Target, the ethanolamine utilization protein EutQ: MTGVTVTKPSYSAAEDRDFGPAKIEHRTAGTALSKLGTYFMVFQEDFYSDPWQLQYEESIFVIKGQLRIREGDKVTVGDPGDLVVLPKGVIVEYGGDIGTEVVLSITPVNWRDEI

Starting design, a 64-residue minibinder: QTEEERKEQLKKLLRAMLKVRLANKRKGRKTYSSKDTMEFTAKDAARSGDEEIMRLYKQVIENQ

The site centres on target Asp50, Pro51 and Trp52, an acidic side chain followed by two rings. On the binder's first helix, Leu13, Ala16, Met17 and Val20 gather around target Pro51, while Lys19 and Arg21 form salt bridges with target Asp73 and Asp50, respectively. The binder's loop lays Tyr32 against target Phe47. Its second helix sets Thr37 and Phe40 on target Trp52 and pairs Asp36 with target Arg17 and Arg112.

Every structure and every change in binding described here is computed, not measured. All mutations are in the binder.

## Trial 1

Under Lys12→Tyr + Met17→Phe, predicted affinity for the target goes down. In the starting design, Lys12 rests on target Ile91 and Met17 on target Pro51. The variant has no reliable pose. Rigid rings may fit here less well than flexible chains, though either mutation could be responsible.

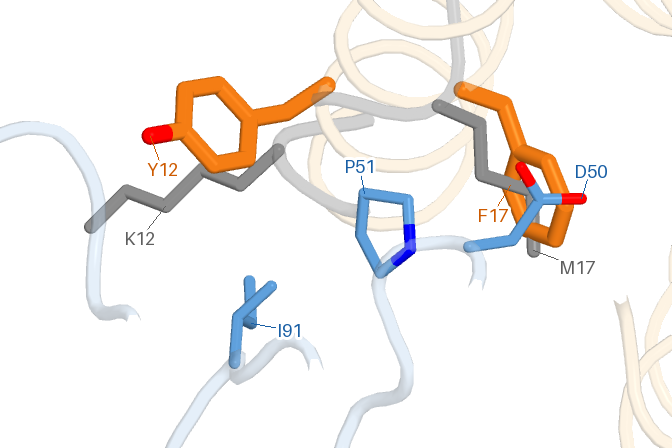
Lys12→Tyr + Met17→Phe near target Asp50, Pro51 and Ile91, with old side chains gray, new ones orange and target residues blue. These views use one predicted model apiece and draw its polar contacts as dashes; some don't hold up in repeat predictions, and the text doesn't count them.

## Trial 2

Scored Arg6→Glu + Val20→Arg. Verdict: a large predicted loss. Arg6 has no lasting contact, whereas Val20 sits against target Pro51, and the variant cannot be placed with confidence. Suspicion falls on position 20, where a long, positive side chain may be hard to accommodate.

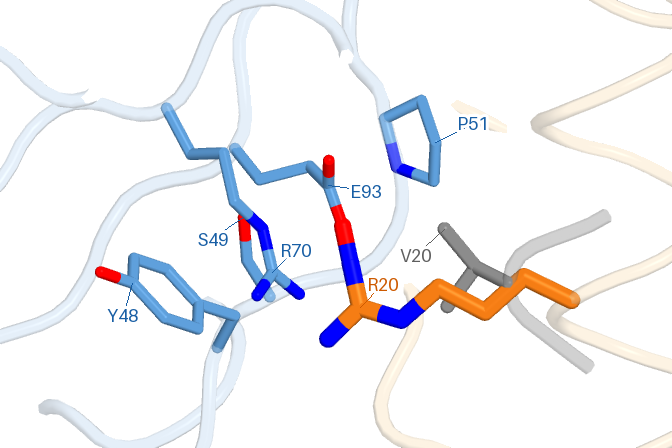
Val20→Arg among target Tyr48, Ser49, Pro51, Arg70 and Glu93.

## Trial 3

Predicted binding after Ala16→Leu + Val20→Leu + Ser33→Lys: about unchanged. Ala16 and Val20 both lie on target Pro51; Leu16 only grazes target Ile91, and Leu20 the proline. Lys33 gives up serine's hydrogen bond to target Asp50, which suggests that bond is dispensable. The starting design stays.

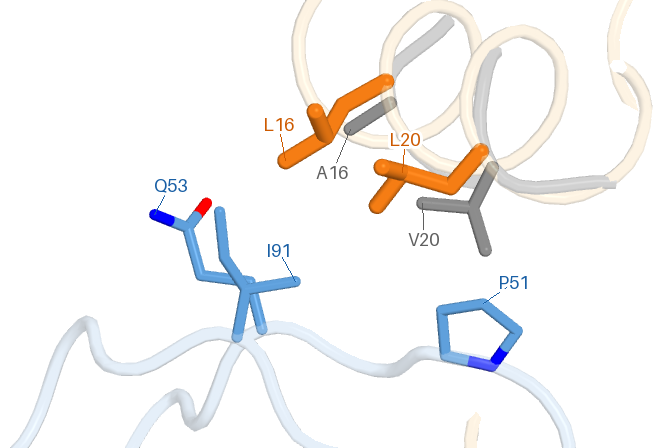
Ala16→Leu + Val20→Leu near target Pro51, Gln53 and Ile91, with the old binder laid onto the new pose.

## Trial 4

Under Glu8→Lys + Ala23→Glu + Asp44→Gln, predicted affinity goes up sharply. None of these positions holds a steady target contact before or after. Elsewhere, binder Met17 gains packing on target Asp50, and binder Asp36 on target Trp111. Redistributed charge may help seat the helices, but the contacts do not explain so large a gain. All three mutations carry forward into the best design so far.

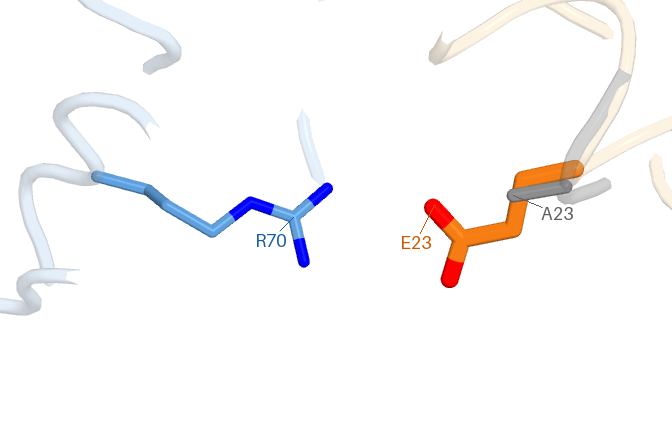
Ala23→Glu, shown with target Arg70.

## Trial 5

Scored Arg21→Glu + Tyr32→Asn + Ser33→Pro. Verdict: a large predicted loss against the best design so far. All three original residues engage target Asp50: Arg21 by a salt bridge, Tyr32 by a backbone hydrogen bond and Ser33 by another hydrogen bond. Tyr32 also covers target Gly20, Pro21, Glu45 and Phe47. No dependable pose emerges. Facing an acid with an acid and removing the ring are both plausible costs.

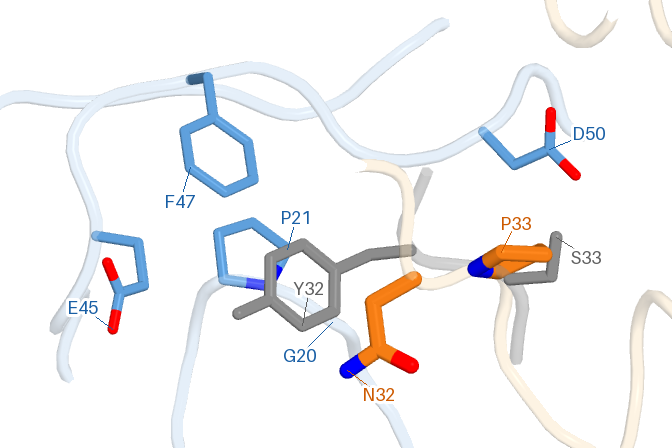
Tyr32→Asn + Ser33→Pro laid onto the earlier pose, with target Gly20, Pro21, Glu45, Phe47 and Asp50.

## Trial 6

Predicted binding after Leu13→Arg + Ala16→Pro + Glu23→Tyr: greatly reduced. Leu13 nestles among target Pro51, Trp52, Gln53 and Ile91, Ala16 meets the same proline, and Glu23 has no regular partner. The variant's placement is uncertain. Arginine brings charge to a largely nonpolar patch and proline tends to break helices, so either could account for the loss.

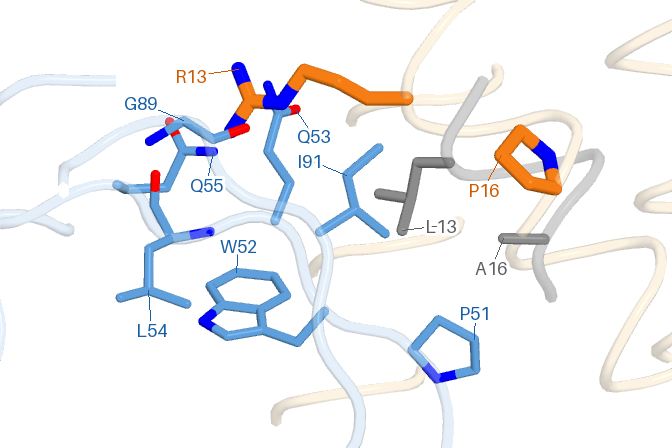
Leu13→Arg + Ala16→Pro laid onto the earlier pose, near target Pro51, Trp52, Gln53 and Ile91.

## Trial 7

Under Glu23→Phe + Tyr32→Ile + Asp36→Asn, modelled affinity goes down. Position 23 still makes no lasting contact. Of tyrosine's broad footprint, Ile32 keeps only target Phe47. Asn36 stays on target Trp111 but trades the salt bridge with target Arg112 for a hydrogen bond. Reduced packing and the lost charge pair may both contribute.

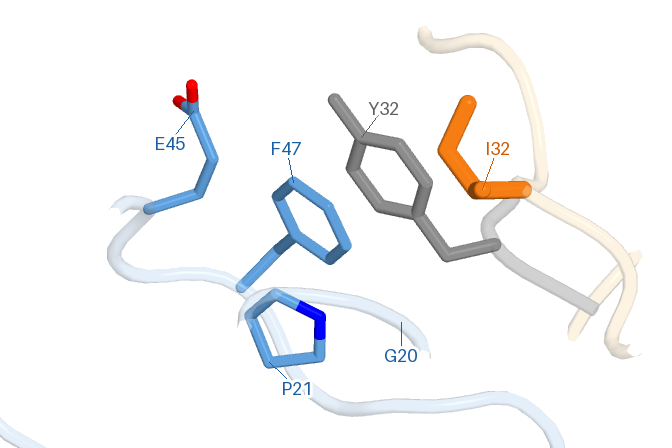
Tyr32→Ile beside target Gly20, Pro21, Glu45 and Phe47.

## Trial 8

Scored Leu13→Phe + Ala16→Ser + Ser34→Gly. Verdict: a large computed loss. Phe13 meets the same target residues as leucine, Ser16 only brushes target Pro51 where alanine rests on it, and position 34 remains marginal. These small shifts explain little. Serine is a poorer helix former than alanine and glycine loosens loops, so the cost may lie partly within the binder.

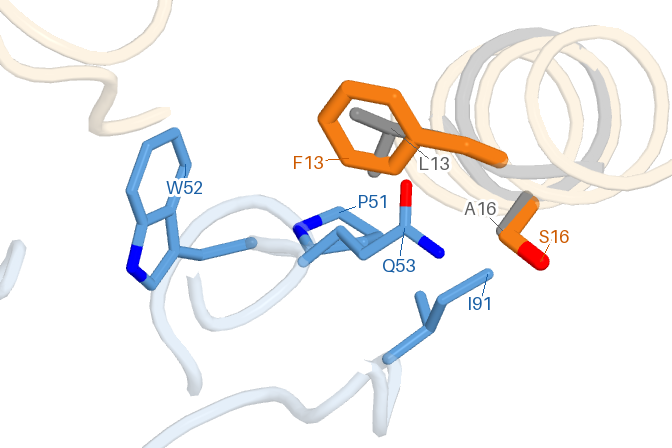
Leu13→Phe + Ala16→Ser with target Pro51, Trp52, Gln53 and Ile91.

## Trial 9

Expected binding after Ala16→Ile + Thr31→Ala: much reduced. Ile16 reaches target Ile91 as well as Pro51, while Ala31 loses a faint touch on target Asp50. Binder Met17 also leaves that aspartate, and binder Tyr32 leaves target Glu45. Isoleucine, which branches close to the backbone, may nudge its neighbours out of place.

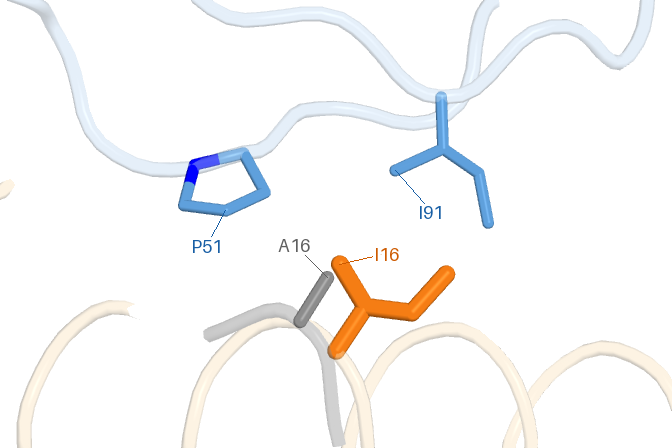
Ala16→Ile beside target Pro51 and Ile91.

## Trial 10

Under Leu13→Arg + Lys19→Phe + Arg21→Gln, predicted affinity falls steeply. The mutations replace the leucine on target Pro51 and Trp52, the lysine just reaching target Asp73, and the arginine paired with target Asp50. No trustworthy pose remains. Nonpolar packing and charge pairing probably both suffer, in unknown shares.

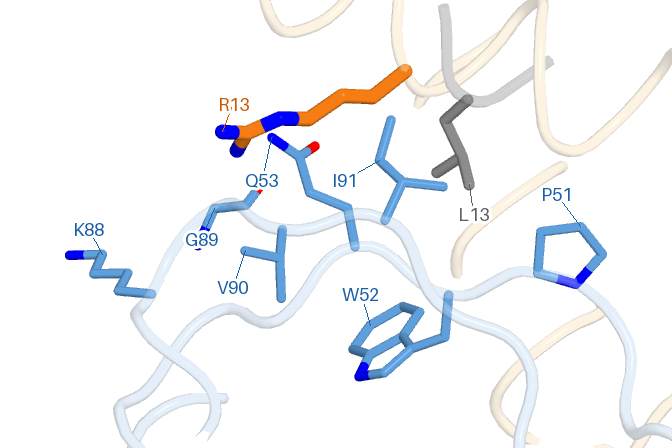
Leu13→Arg laid onto the earlier pose, near target Pro51, Trp52, Gln53 and Ile91.

## Trial 11

Scored Gln9→His + Ala16→Ile. Verdict: a large predicted loss. Gln9 skims target Gln53, Gly89 and Ile91, and His9 skims only the first. Ile16 again adds target Ile91, and binder Met17 again leaves target Asp50. The repeat of trial 9 with a different companion points toward isoleucine, and shows that an added contact need not help.

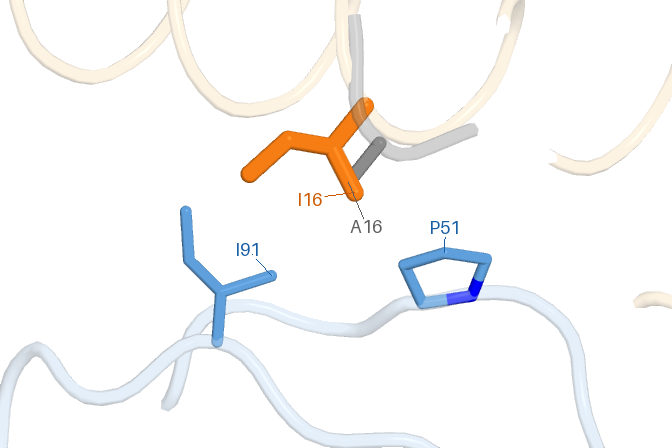
Ala16→Ile with target Pro51 and Ile91.

## Trial 12

Predicted binding after Val20→Asn + Ser33→Pro: improved. Asn20 keeps valine's packing on target Pro51 and adds hydrogen bonds to target Glu93 and the backbone of target Ser49. A compact amide seems to suit this polar rim. Pro33 loses serine's hydrogen bond to target Asp50, but binder Ser34 now makes one through its backbone. Binder Glu23 also gains a salt bridge with target Arg70, though some packing is lost elsewhere. Neither mutation can be credited alone, and both carry forward.

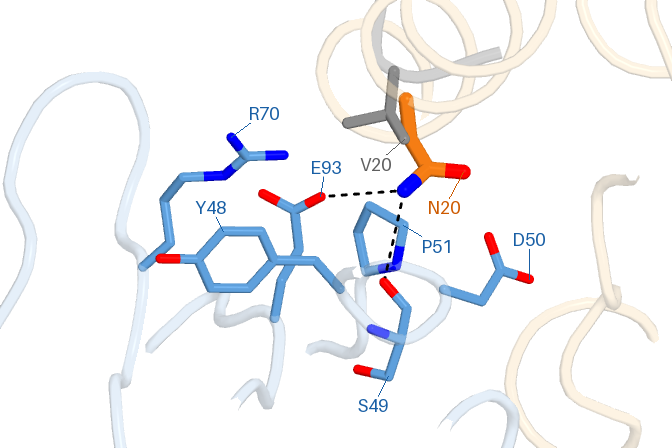
Val20→Asn among target Tyr48, Ser49, Asp50, Pro51, Arg70 and Glu93.

## Trial 13

Under Lys19→Arg + Arg29→Thr, predicted affinity goes up. Arg19 retains lysine's salt bridge with target Asp73 and adds a hydrogen bond to the backbone of target Gly72. Arginine's broad tip can serve both partners, a plausible source of the gain, although it is not tested alone. Thr29 gives up packing on target Phe47, and binder Thr37 leaves target Trp52. Both mutations join the best design so far.

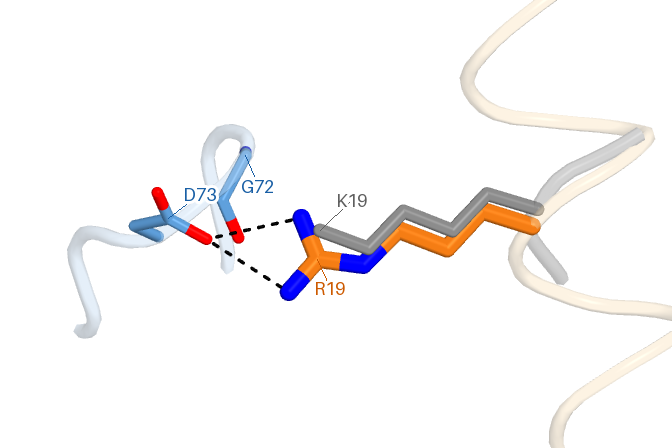
Lys19→Arg beside target Gly72 and Asp73.

## Trial 14

Scored Asp36→Glu + Thr37→Val. Verdict: a predicted loss. Glu36 keeps the salt bridge with target Arg112 but comes off target Trp52 and Trp111. Val37 shifts from target Asp50 to Trp52 and, lacking a hydroxyl, drops threonine's hydrogen bond to the backbone of target Pro51. Even conservative swaps appear to upset the fit here.

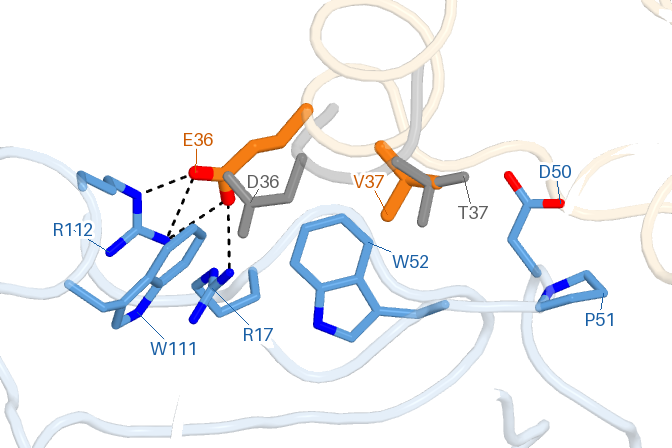
Asp36→Glu + Thr37→Val with target Arg17, Asp50, Pro51, Trp52, Trp111 and Arg112.

## Trial 15

Modelled binding after Leu13→Arg + Lys30→Arg + Thr37→Asp: greatly reduced. Arg13 keeps leucine's partners and hydrogen-bonds to the backbone of target Pro51. Position 30 goes from grazing target Phe47 to pairing with target Glu45. Asp37 exchanges threonine's contacts for target Trp52 and a salt bridge with target Arg112. However, binder Arg19 releases target Gly72 and Asp73, and binder Asn20 releases target Ser49. These losses, and the cost of stripping water from new charges, may outweigh the added bonds.

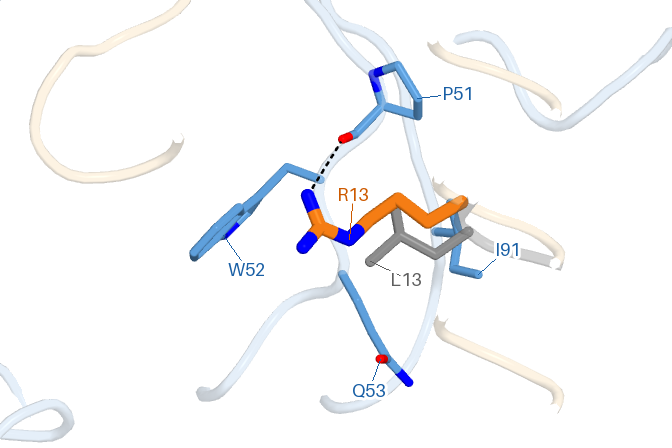
Leu13→Arg among target Pro51, Trp52, Gln53 and Ile91.

## Trial 16

Under Gln9→Arg + Leu13→Met + Tyr32→Glu, computed affinity goes down. Arg9 is as peripheral as glutamine, and Met13 keeps leucine's partners. The clearest change is at Glu32, which abandons target Gly20 and Phe47. Binder Thr29 and Thr31 move onto that phenylalanine, but apparently cannot stand in for an aromatic ring.

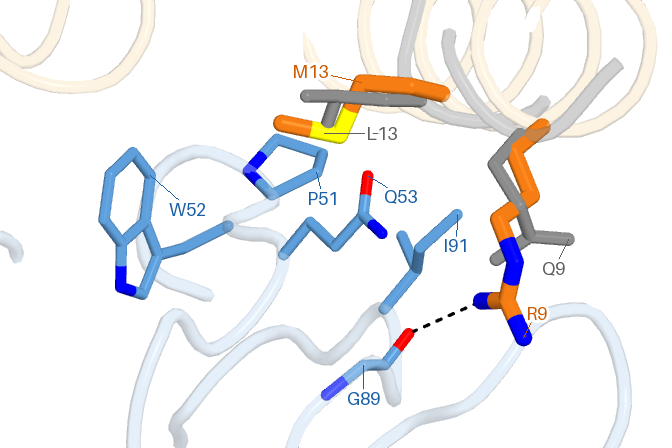
Gln9→Arg + Leu13→Met near target Pro51, Trp52, Gln53, Gly89 and Ile91.

## Trial 17

Scored Gln9→Met + Thr37→Pro. Verdict: a large predicted loss. Met9 turns light touches on target Gln53 and Ile91 into firm packing. Pro37 lies on target Asp50 and Trp52 but loses the hydrogen bond to target Pro51, as valine does in trial 14. It may also distort the second helix.

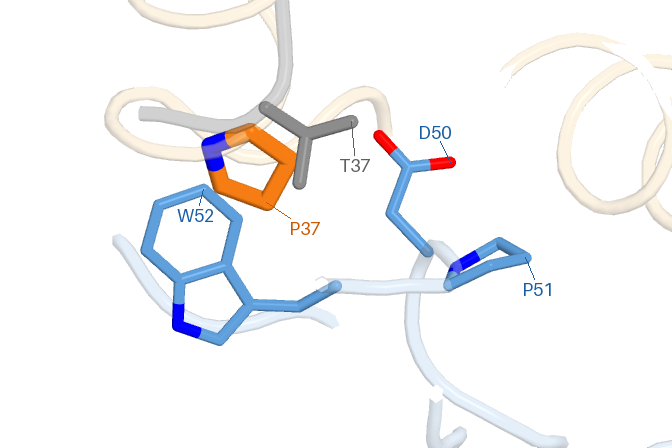
Thr37→Pro beside target Asp50, Pro51 and Trp52.

## Trial 18

Predicted binding after Gln9→Asp + Ala16→Gly: reduced. Asp9 gains a hydrogen bond to target Gln53, but Gly16, without alanine's methyl, scarcely reaches target Pro51. Binder Arg19, Asn20 and Glu23 lose their links to target Gly72, Ser49 and Arg70, respectively. A more flexible or shifted first helix would fit this pattern.

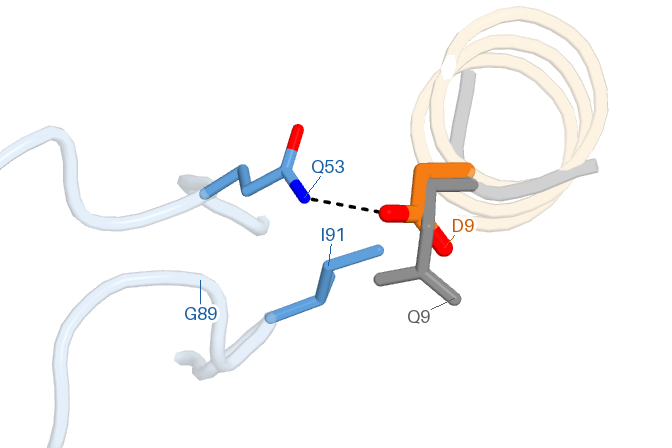
Gln9→Asp near target Gln53, Gly89 and Ile91.

## Trial 19

Under Arg19→Asn + Arg21→Phe + Lys35→Arg, predicted affinity drops sharply. Asn19 no longer reaches target Gly72 or Asp73, and Phe21 forfeits the salt bridge with target Asp50. Position 35 has no steady partner either way. Losing both arginines that face the target's acids is the likeliest cause.

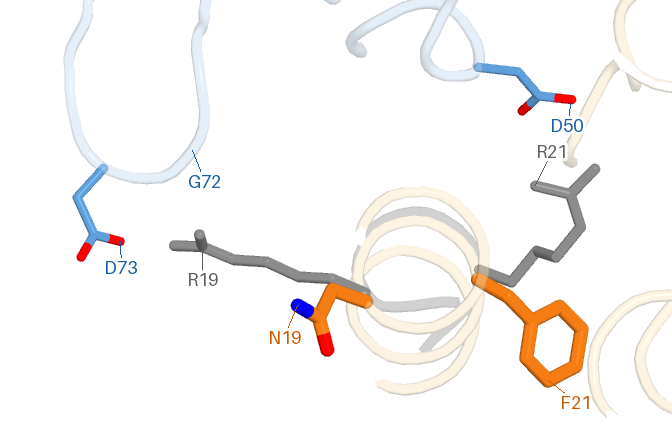
Arg19→Asn + Arg21→Phe with target Asp50, Gly72 and Asp73.

## The best design

The best design overall comes from trial 13: QTEEERKKQLKKLLRAMLRNRLENKRKGTKTYPSKDTMEFTAKQAARSGDEEIMRLYKQVIENQ

It carries Glu8→Lys + Lys19→Arg + Val20→Asn + Ala23→Glu + Arg29→Thr + Ser33→Pro + Asp44→Gln. Its modelled interface is confident, and it is predicted to bind far better than the starting design.

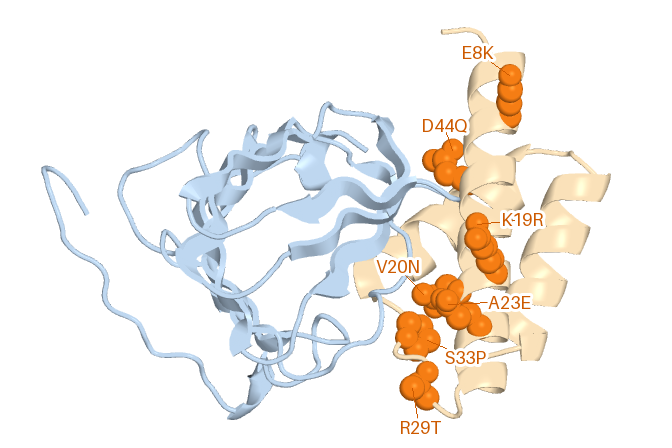
The whole final complex, with the target pale blue, the binder pale orange and side chains that differ from the start as orange spheres.

## What EutQ wants from a binder

Since the mutations come in groups, preferences at single positions are inferences. The predictions favor a compact nonpolar centre, with binder Leu13, Ala16 and Met17 around target Pro51. Aromatic rings flank it: binder Tyr32 on target Phe47, and binder Phe40, which is never varied, on target Trp52.

Around that centre they favor matched polar groups. Binder Arg19 and Arg21 face target Asp73 and Asp50, while binder Glu23 and Asp36 face target Arg70 and Arg112. Small, neutral hydrogen-bonding side chains, Asn20 and Thr37 on the binder, engage the target's backbone.

In the binder, the predictions argue against arginine at 13 or 20, proline within the helices, removing the ring at 32 and giving up the salt bridge at 21. Position 16 tolerates leucine in one combination, but variants with isoleucine, serine or glycine there fare worse. Loop position 33 is more forgiving. Above all, they favor keeping the existing network seated, since new contacts often fail to repay those they displace.